The target is an alanine and proline rich membrane protein from Mycobacteriaceae.

Target sequence: MIAIAVAIGAWFRPAPKAEAPAAKTYSEQEVADAKKAVCDAYQRVDRALTATTSKGGGGQTNDDVLIGINVRLALTESAQYLRTRLAEQPATPLDLAEIVARASNAYQDLAIAQLGEAPQSELDEIVRTGDPSTSELKQACQ

Starting antibody Fv, numbered sequentially along each chain: VH: EVQLQQSGPELVKPGASVKMSCKASGYNNIFISFNWVKQSHGKSLEWIGRISPYYGTIFYNQKFKGKATLTVDKSSRTAHMELRSLTSADSALYFCVREISNLGPYEAYWGQGTTVTVSS VL: DILLTQSPAILSVSPGERVSFSCRASQSISKFLHWYQQRTNGSPRLVIKYVKLLESGIPSRFSGSGSGTDFTLSINSVESEDIADYYCQQDYSSSYTFGGGTKLEIK

Co-folded model of the target and the binder:
Amino acid sequence: MIAIAVAIGAWFRPAPKAEAPAAKTYSEQEVADAKKAVCDAYQRVDRALTATTSKGGGGQTNDDVLIGINVRLALTESAQYLRTRLAEQPATPLDLAEIVARASNAYQDLAIAQLGEAPQSELDEIVRTGDPSTSELKQACQ
Amino acid sequence: EVQLQQSGPELVKPGASVKMSCKASGYNNIFISFNWVKQSHGKSLEWIGRISPYYGTIFYNQKFKGKATLTVDKSSRTAHMELRSLTSADSALYFCVREISNLGPYEAYWGQGTTVTVSS
Amino acid sequence: DILLTQSPAILSVSPGERVSFSCRASQSISKFLHWYQQRTNGSPRLVIKYVKLLESGIPSRFSGSGSGTDFTLSINSVESEDIADYYCQQDYSSSYTFGGGTKLEIK
């Protein structure tokens, strides 16, 4: 019960209060390794999101529904995956950690709003607010 | 390898309507939206509107409400813009812009443009 | 509508010089500002997105800065292929607007 409750609680709560420490106590190599690990995780997220959004069929309505379901799954998993991988890398530069956190929040915000059938104006606002962060993350991990 | 193919030039009389097309090929992202932009003789750019097929939403610049009508044919992945009640002021180059804004990398790619010439 | 004012209308520089393009918004647009390049007889293409993020395939001599209401596009060593019109565009509001453009000429 306790182990299950802890795992479920992580899904319903924001990121842990204790942020990963800034890199000020870490060597250059430790910082570089942390950045590489976080960006490798981002590359997996980027591939997953690209693959799920690029599977447009011949315009069939059922295909669009299934693609939409997969996109929401991919957004939810991407948010959690990045948070988990960031938490494992305390030497991550503060700037990168902040970008990852904001991108993760945007993925989750969009997924939950879509599941809740939010009006288009709300969805547009979430995407518009989050696109700078997700674009910045891609550039930081080039 | 994304391609935007806009329909060819139009020479039309005042008062008529024109319908131009923009077909996206080579890339199938469900969050593609099509924007239309007018470029006037003096090089100014004016956004006309955006249509988002997946969300089923259309946004218009208020200046172009009643002038422009945006539609999309999802089966052929072709966006259309119809301009009605044409005057010489509508003579311009009209761009179709494919925009992807879905928490992936932001992308905006412009077609070659469709020239509309309104002459008496 | 959010007005974007670009200045100057024309920039004339020698090859290799640094050049800066100015765009001013009539209200704060945070970082929702993009820069486009349009060569003669060409379509606009995205150069910088969200103020400072370089678009793929654009040379690193291009950069962007600013926030709020004042934004700058810079080319640190101008080349002949950079001859073009440059436009800023905002998507802070659902009603997109463009600046009036700045023409870059090489002396």

The structures and binding effects, however believable, are computed and have not been measured.

## Design 1

Problem: Heavy-chain S101 hydrogen-bonds to target D131, light-chain Y50 rests against target D131, P132 and S135, and light-chain S94 has no steady contact. What follows from the replacements S101I, Y50N and S94G?

Solution: Predicted affinity falls sharply, and the starting antibody remains the parent. No reliable pose emerges. Losing the tyrosine's broad ring is a plausible cause, but the three effects cannot be separated.

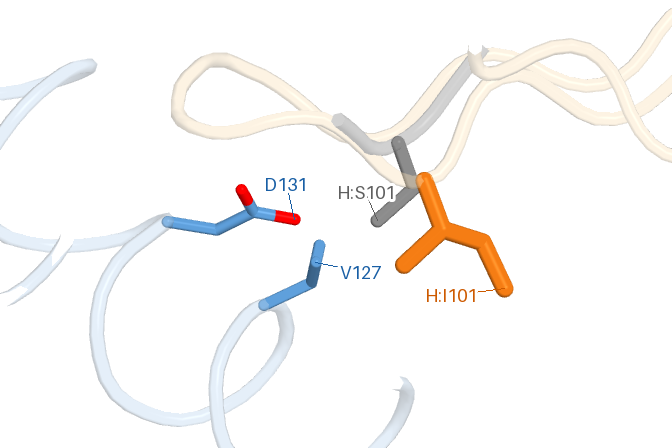
Heavy-chain S101I near target V127 and D131, with the old side chain gray, the new one orange and target residues blue. Throughout, dashed lines are the polar contacts of just the one model drawn; the text goes by what most predictions agree on, which may be fewer bonds.

## Design 2

Problem: Heavy-chain I32, in CDR-H1, makes no lasting contact with the target. Does I32A matter?

Solution: It brings a large predicted gain and becomes the parent. Alanine makes no contact either, but heavy-chain Y27 now meets target T50, while heavy-chain S101 loses its hydrogen bond. These shifts hardly explain the gain; perhaps the smaller residue lets the loop settle differently.

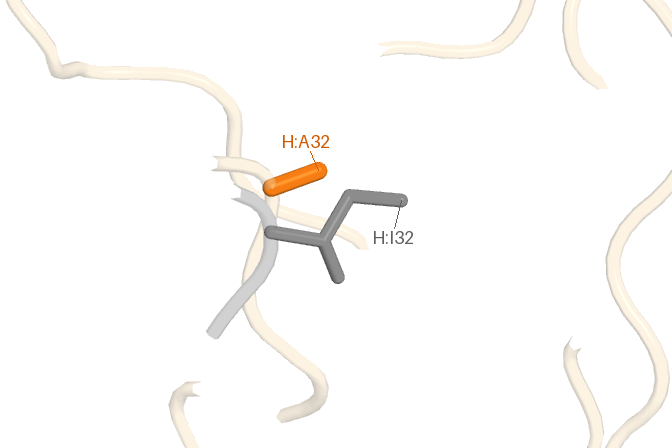
Heavy-chain I32A, with no target residue near enough to draw.

## Design 3

Problem: In heavy-chain CDR-H3, P105 lies against target K138 and the Y106 backbone hydrogen-bonds to target S135. Light-chain F32 covers target R128 and P132. How do P105L, Y106K and F32Y fare together?

Solution: The design is far inferior by the score and is dropped. Light-chain Y32 keeps its packing and adds a hydrogen bond to the target R128 backbone. However, heavy-chain L105 only grazes target D46 and K138, and heavy-chain K106 has no steady contact, suggesting that the trouble lies in CDR-H3.

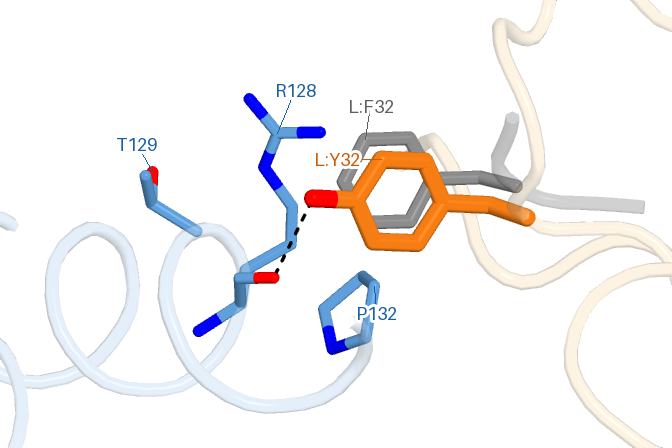
Light-chain F32Y beside target R128, T129 and P132.

## Design 4

Problem: Light-chain F32 packs against target R128 and P132, while light-chain D91 only brushes R128. What do F32N and D91A do?

Solution: Predicted affinity rises, making this the parent. Light-chain N32 trades packing for a hydrogen bond to the target R128 backbone, and A91 remains in light contact. Heavy-chain Y54 and F59 reach target G68 and Q120, respectively, and heavy-chain S101 regains its bond to target D131. An amide suits an exposed backbone, though either replacement could be responsible.

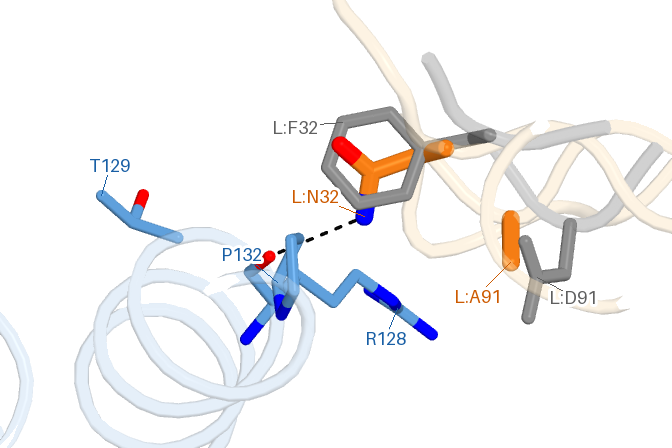
Light-chain F32N and D91A near target R128, T129 and P132.

## Design 5

Problem: Heavy-chain N29 hydrogen-bonds to target T53, and heavy-chain R50 has no steady target partner. What happens with N29M and R50L?

Solution: The predicted loss is large, so the parent stays. Methionine loses the hydrogen bond and scarcely reaches target T53, while the leucine makes no steady contact. Heavy-chain F59 also leaves target Q120. The missing bond may matter, as may a structural role for the arginine.

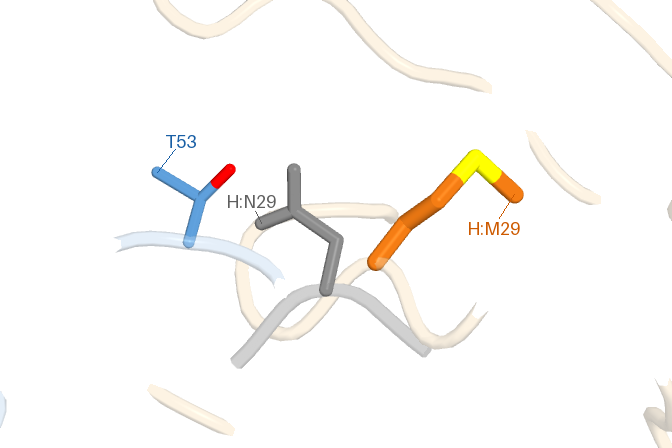
Heavy-chain N29M beside target T53.

## Design 6

Problem: Heavy-chain S101 offers a small polar side chain that hydrogen-bonds to target D131. What is the effect of S101L alone?

Solution: This design is superior by the score and becomes the parent. Leucine packs against target V127, R128 and D131, and heavy-chain L103 adds packing against D131. Covering nonpolar surface, including the stems of charged residues, apparently outweighs the hydrogen bond. Isoleucine in Design 1 came with other replacements, so that result does not rule out a hydrophobic residue here.

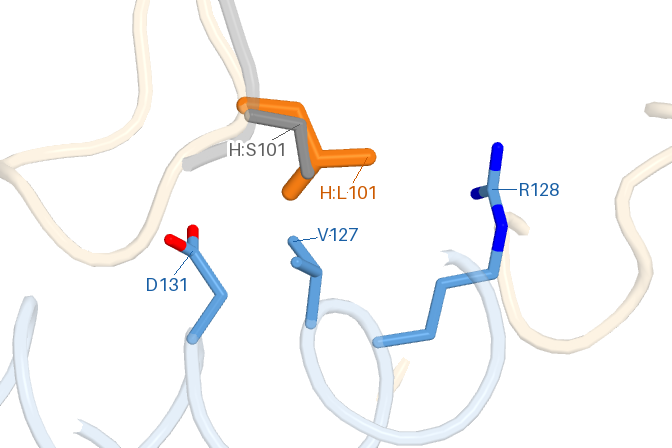
Heavy-chain S101L among target V127, R128 and D131.

## Design 7

Problem: Light-chain N32 hydrogen-bonds to the backbone of target R128. How does N32E compare?

Solution: Predicted affinity falls, and asparagine is kept. Glutamate only skims target R128, T129 and P132. R128 also loses its packing with heavy-chain L101 and its hydrogen bonds with light-chain A91 and Y96. Although an acid might seem a natural partner for arginine, it cannot donate a hydrogen bond to a backbone carbonyl, which may unsettle this whole cluster.

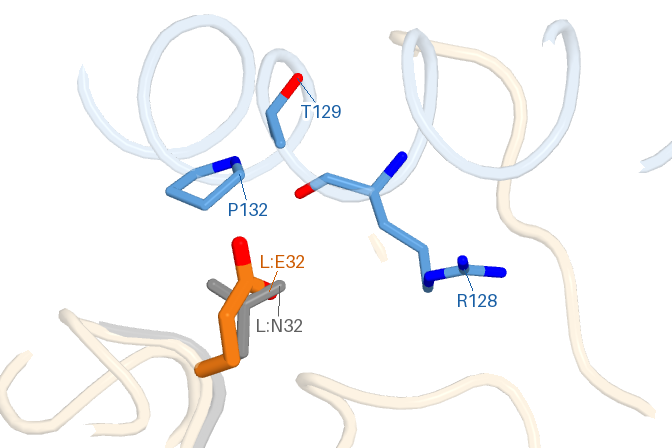
Light-chain N32E near target R128, T129 and P132.

## Design 8

Problem: Light-chain Y92, in CDR-L3, has only marginal contact with target R128. What does Y92K change?

Solution: Predicted affinity holds about level, and the parent is retained. Lysine comes near target E125 and R128 without engaging either firmly, so this position seems peripheral. A salt bridge appears elsewhere, between heavy-chain K74 and target D64, without evident benefit.

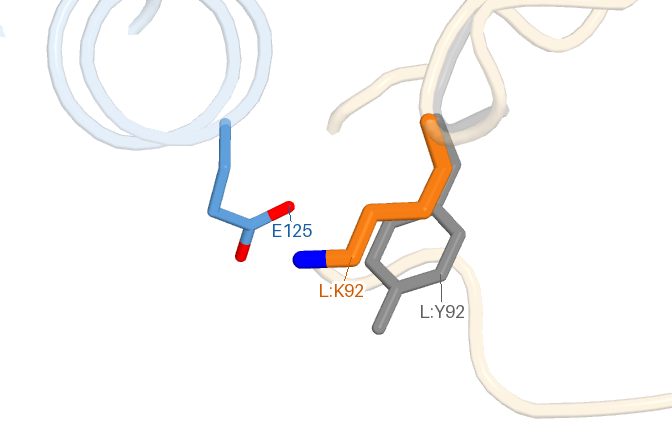
Light-chain Y92K near target E125.

## Design 9

Problem: Heavy-chain P105 sits against target K138. What comes of P105F by itself?

Solution: The design is about even by the score and is not adopted. The ring reaches target L49 and T50. Heavy-chain G104 gains backbone hydrogen bonds to target D131 and K138, while heavy-chain L103 loses its own to target D131 and T134. The gains and losses may cancel.

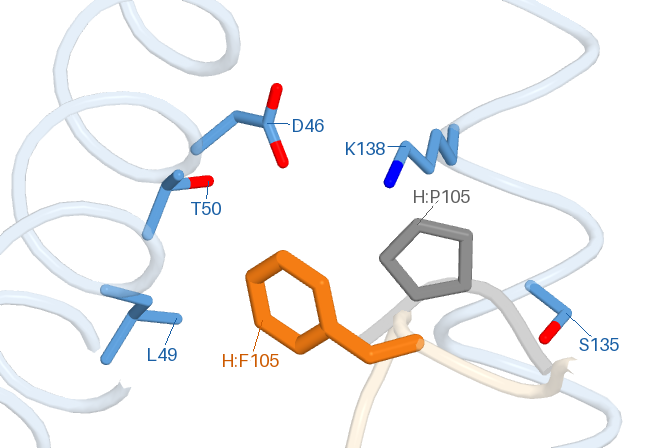
Heavy-chain P105F with target D46, L49, T50, S135 and K138.

## Design 10

Problem: Heavy-chain N102 lightly touches target T53, V127 and D131. Light-chain S93 grazes target R128, and light-chain S94 hydrogen-bonds to target D124. What results from N102F, S93T and S94E?

Solution: A predicted loss leaves the parent in place. Heavy-chain F102 packs against target A106, Y107, L110, V127 and G130, the pocket associated with heavy-chain L103, suggesting a shifted loop. Heavy-chain N29 loses its bond to target T53. Light-chain T93 changes little, but E94 puts a negative charge beside target D124. Repulsion and the shift could both contribute.

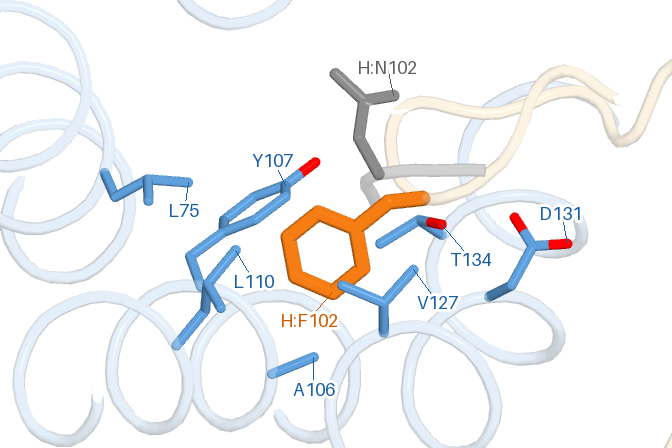
Heavy-chain N102F among target L75, A106, Y107, L110, V127, D131 and T134.

## Design 11

Problem: On the heavy chain, Y54 skims target D64, G68 and R72, N102 skims target T53, V127 and D131, and P105 contacts target K138. How do Y54F, N102F and P105F combine?

Solution: Predicted affinity rises, and all three pass into the new parent. Heavy-chain F102 now packs against target T53, V71, L75 and L110, and F105 against target L49 and T50, while F54 stays marginal. Heavy-chain S52 and T57 gain hydrogen bonds to target Q120. Since P105F alone was neutral, F102 filling a largely nonpolar patch is an attractive explanation, perhaps with help from F105, but no design isolates it.

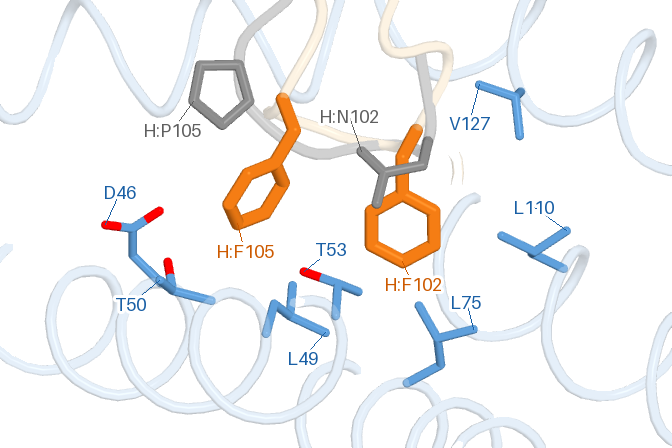
Heavy-chain N102F and P105F with target D46, L49, T50, T53, L75, L110 and V127.

## Design 12

Problem: Light-chain S94 now makes only faint contact with target R128. What does S94R do?

Solution: There is no clear predicted gain or loss, so serine stays. Arginine reaches target S121, but a flexible side chain making one peripheral contact probably adds little.

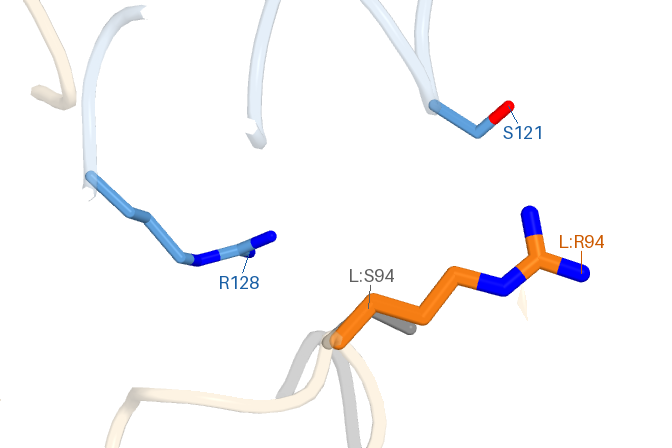
Light-chain S94R near target S121 and R128.

## Design 13

Problem: Heavy-chain Y106 just reaches target D131. Light-chain Y50 hydrogen-bonds to D131 and packs against it and target P132 and S135. What follows from Y106K and Y50E?

Solution: Predicted affinity falls steeply, and the parent stands. No dependable pose is found. Glutamate would remove the ring and bring like charge toward target D131, while lysine might disturb CDR-H3. Each tyrosine was also replaced in an earlier large predicted loss, though never alone.

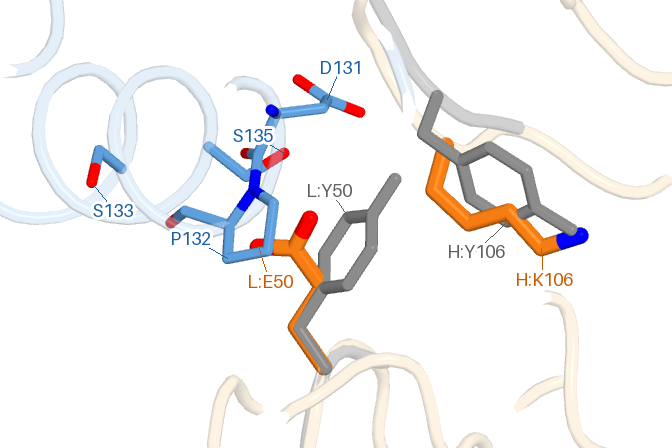
Light-chain Y50E and heavy-chain Y106K, laid onto the parent's pose, with target D131, P132, S133 and S135.

## Design 14

Problem: Heavy-chain F31 packs against target T53 and V71. What is the effect of adding a hydroxyl through F31Y?

Solution: Predicted affinity is essentially unchanged, and phenylalanine is kept. Tyrosine preserves the packing and hydrogen-bonds to target Q114. That bond may merely repay the cost of taking the hydroxyl out of water.

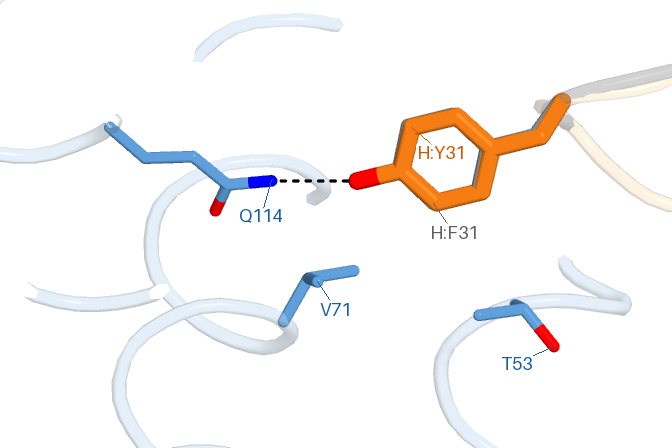
Heavy-chain F31Y with target T53, V71 and Q114.

## What the predictions favor

Design 11 is the best overall, with a confidently modelled interface and a large predicted gain over the start. It carries heavy-chain I32A, Y54F, S101L, N102F and P105F, and light-chain F32N and D91A.

Its sequence: VH: EVQLQQSGPELVKPGASVKMSCKASGYNNIFASFNWVKQSHGKSLEWIGRISPFYGTIFYNQKFKGKATLTVDKSSRTAHMELRSLTSADSALYFCVREILFLGFYEAYWGQGTTVTVSS VL: DILLTQSPAILSVSPGERVSFSCRASQSISKNLHWYQQRTNGSPRLVIKYVKLLESGIPSRFSGSGSGTDFTLSINSVESEDIADYYCQQAYSSSYTFGGGTKLEIK

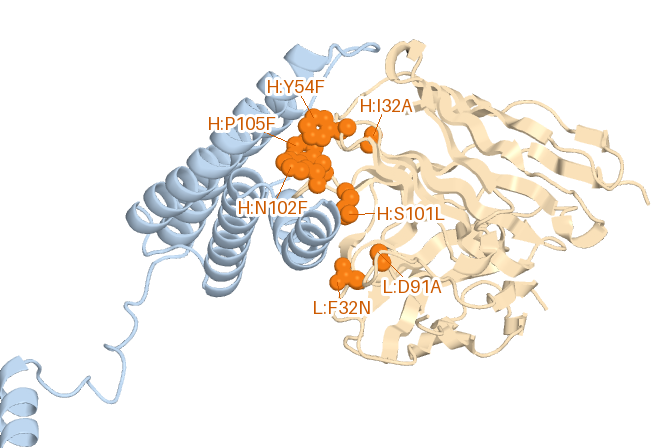
The final complex, with the target pale blue, the binder pale orange and side chains that differ from the start shown as orange spheres.

The predictions favor a hydrophobic CDR-H3 laid against the target's helices. Heavy-chain L101 covers target D124, V127 and R128, heavy-chain L103 fills the pocket around target A106, Y107 and L110, and heavy-chain F102 and F105 extend the packing toward target V71, L75 and L49. In CDR-H1, they favor small alanine at heavy-chain 32 and accept either phenylalanine or tyrosine at 31.

Around this core, the favored designs use uncharged hydrogen-bonding side chains: heavy-chain N29 for target T53, heavy-chain S52 and T57 for target Q120, light-chain N32 and Y96 for target R128, and light-chain Y50 for target D131.

The predictions argue against glutamate at light-chain 32. Less certainly, because the replacements came in groups, they discourage an acid at light-chain 94, replacing light-chain Y50 or heavy-chain Y106, and changing heavy-chain N29 and R50 together. Positive charge at light-chain 92 or 94 brings no clear predicted benefit.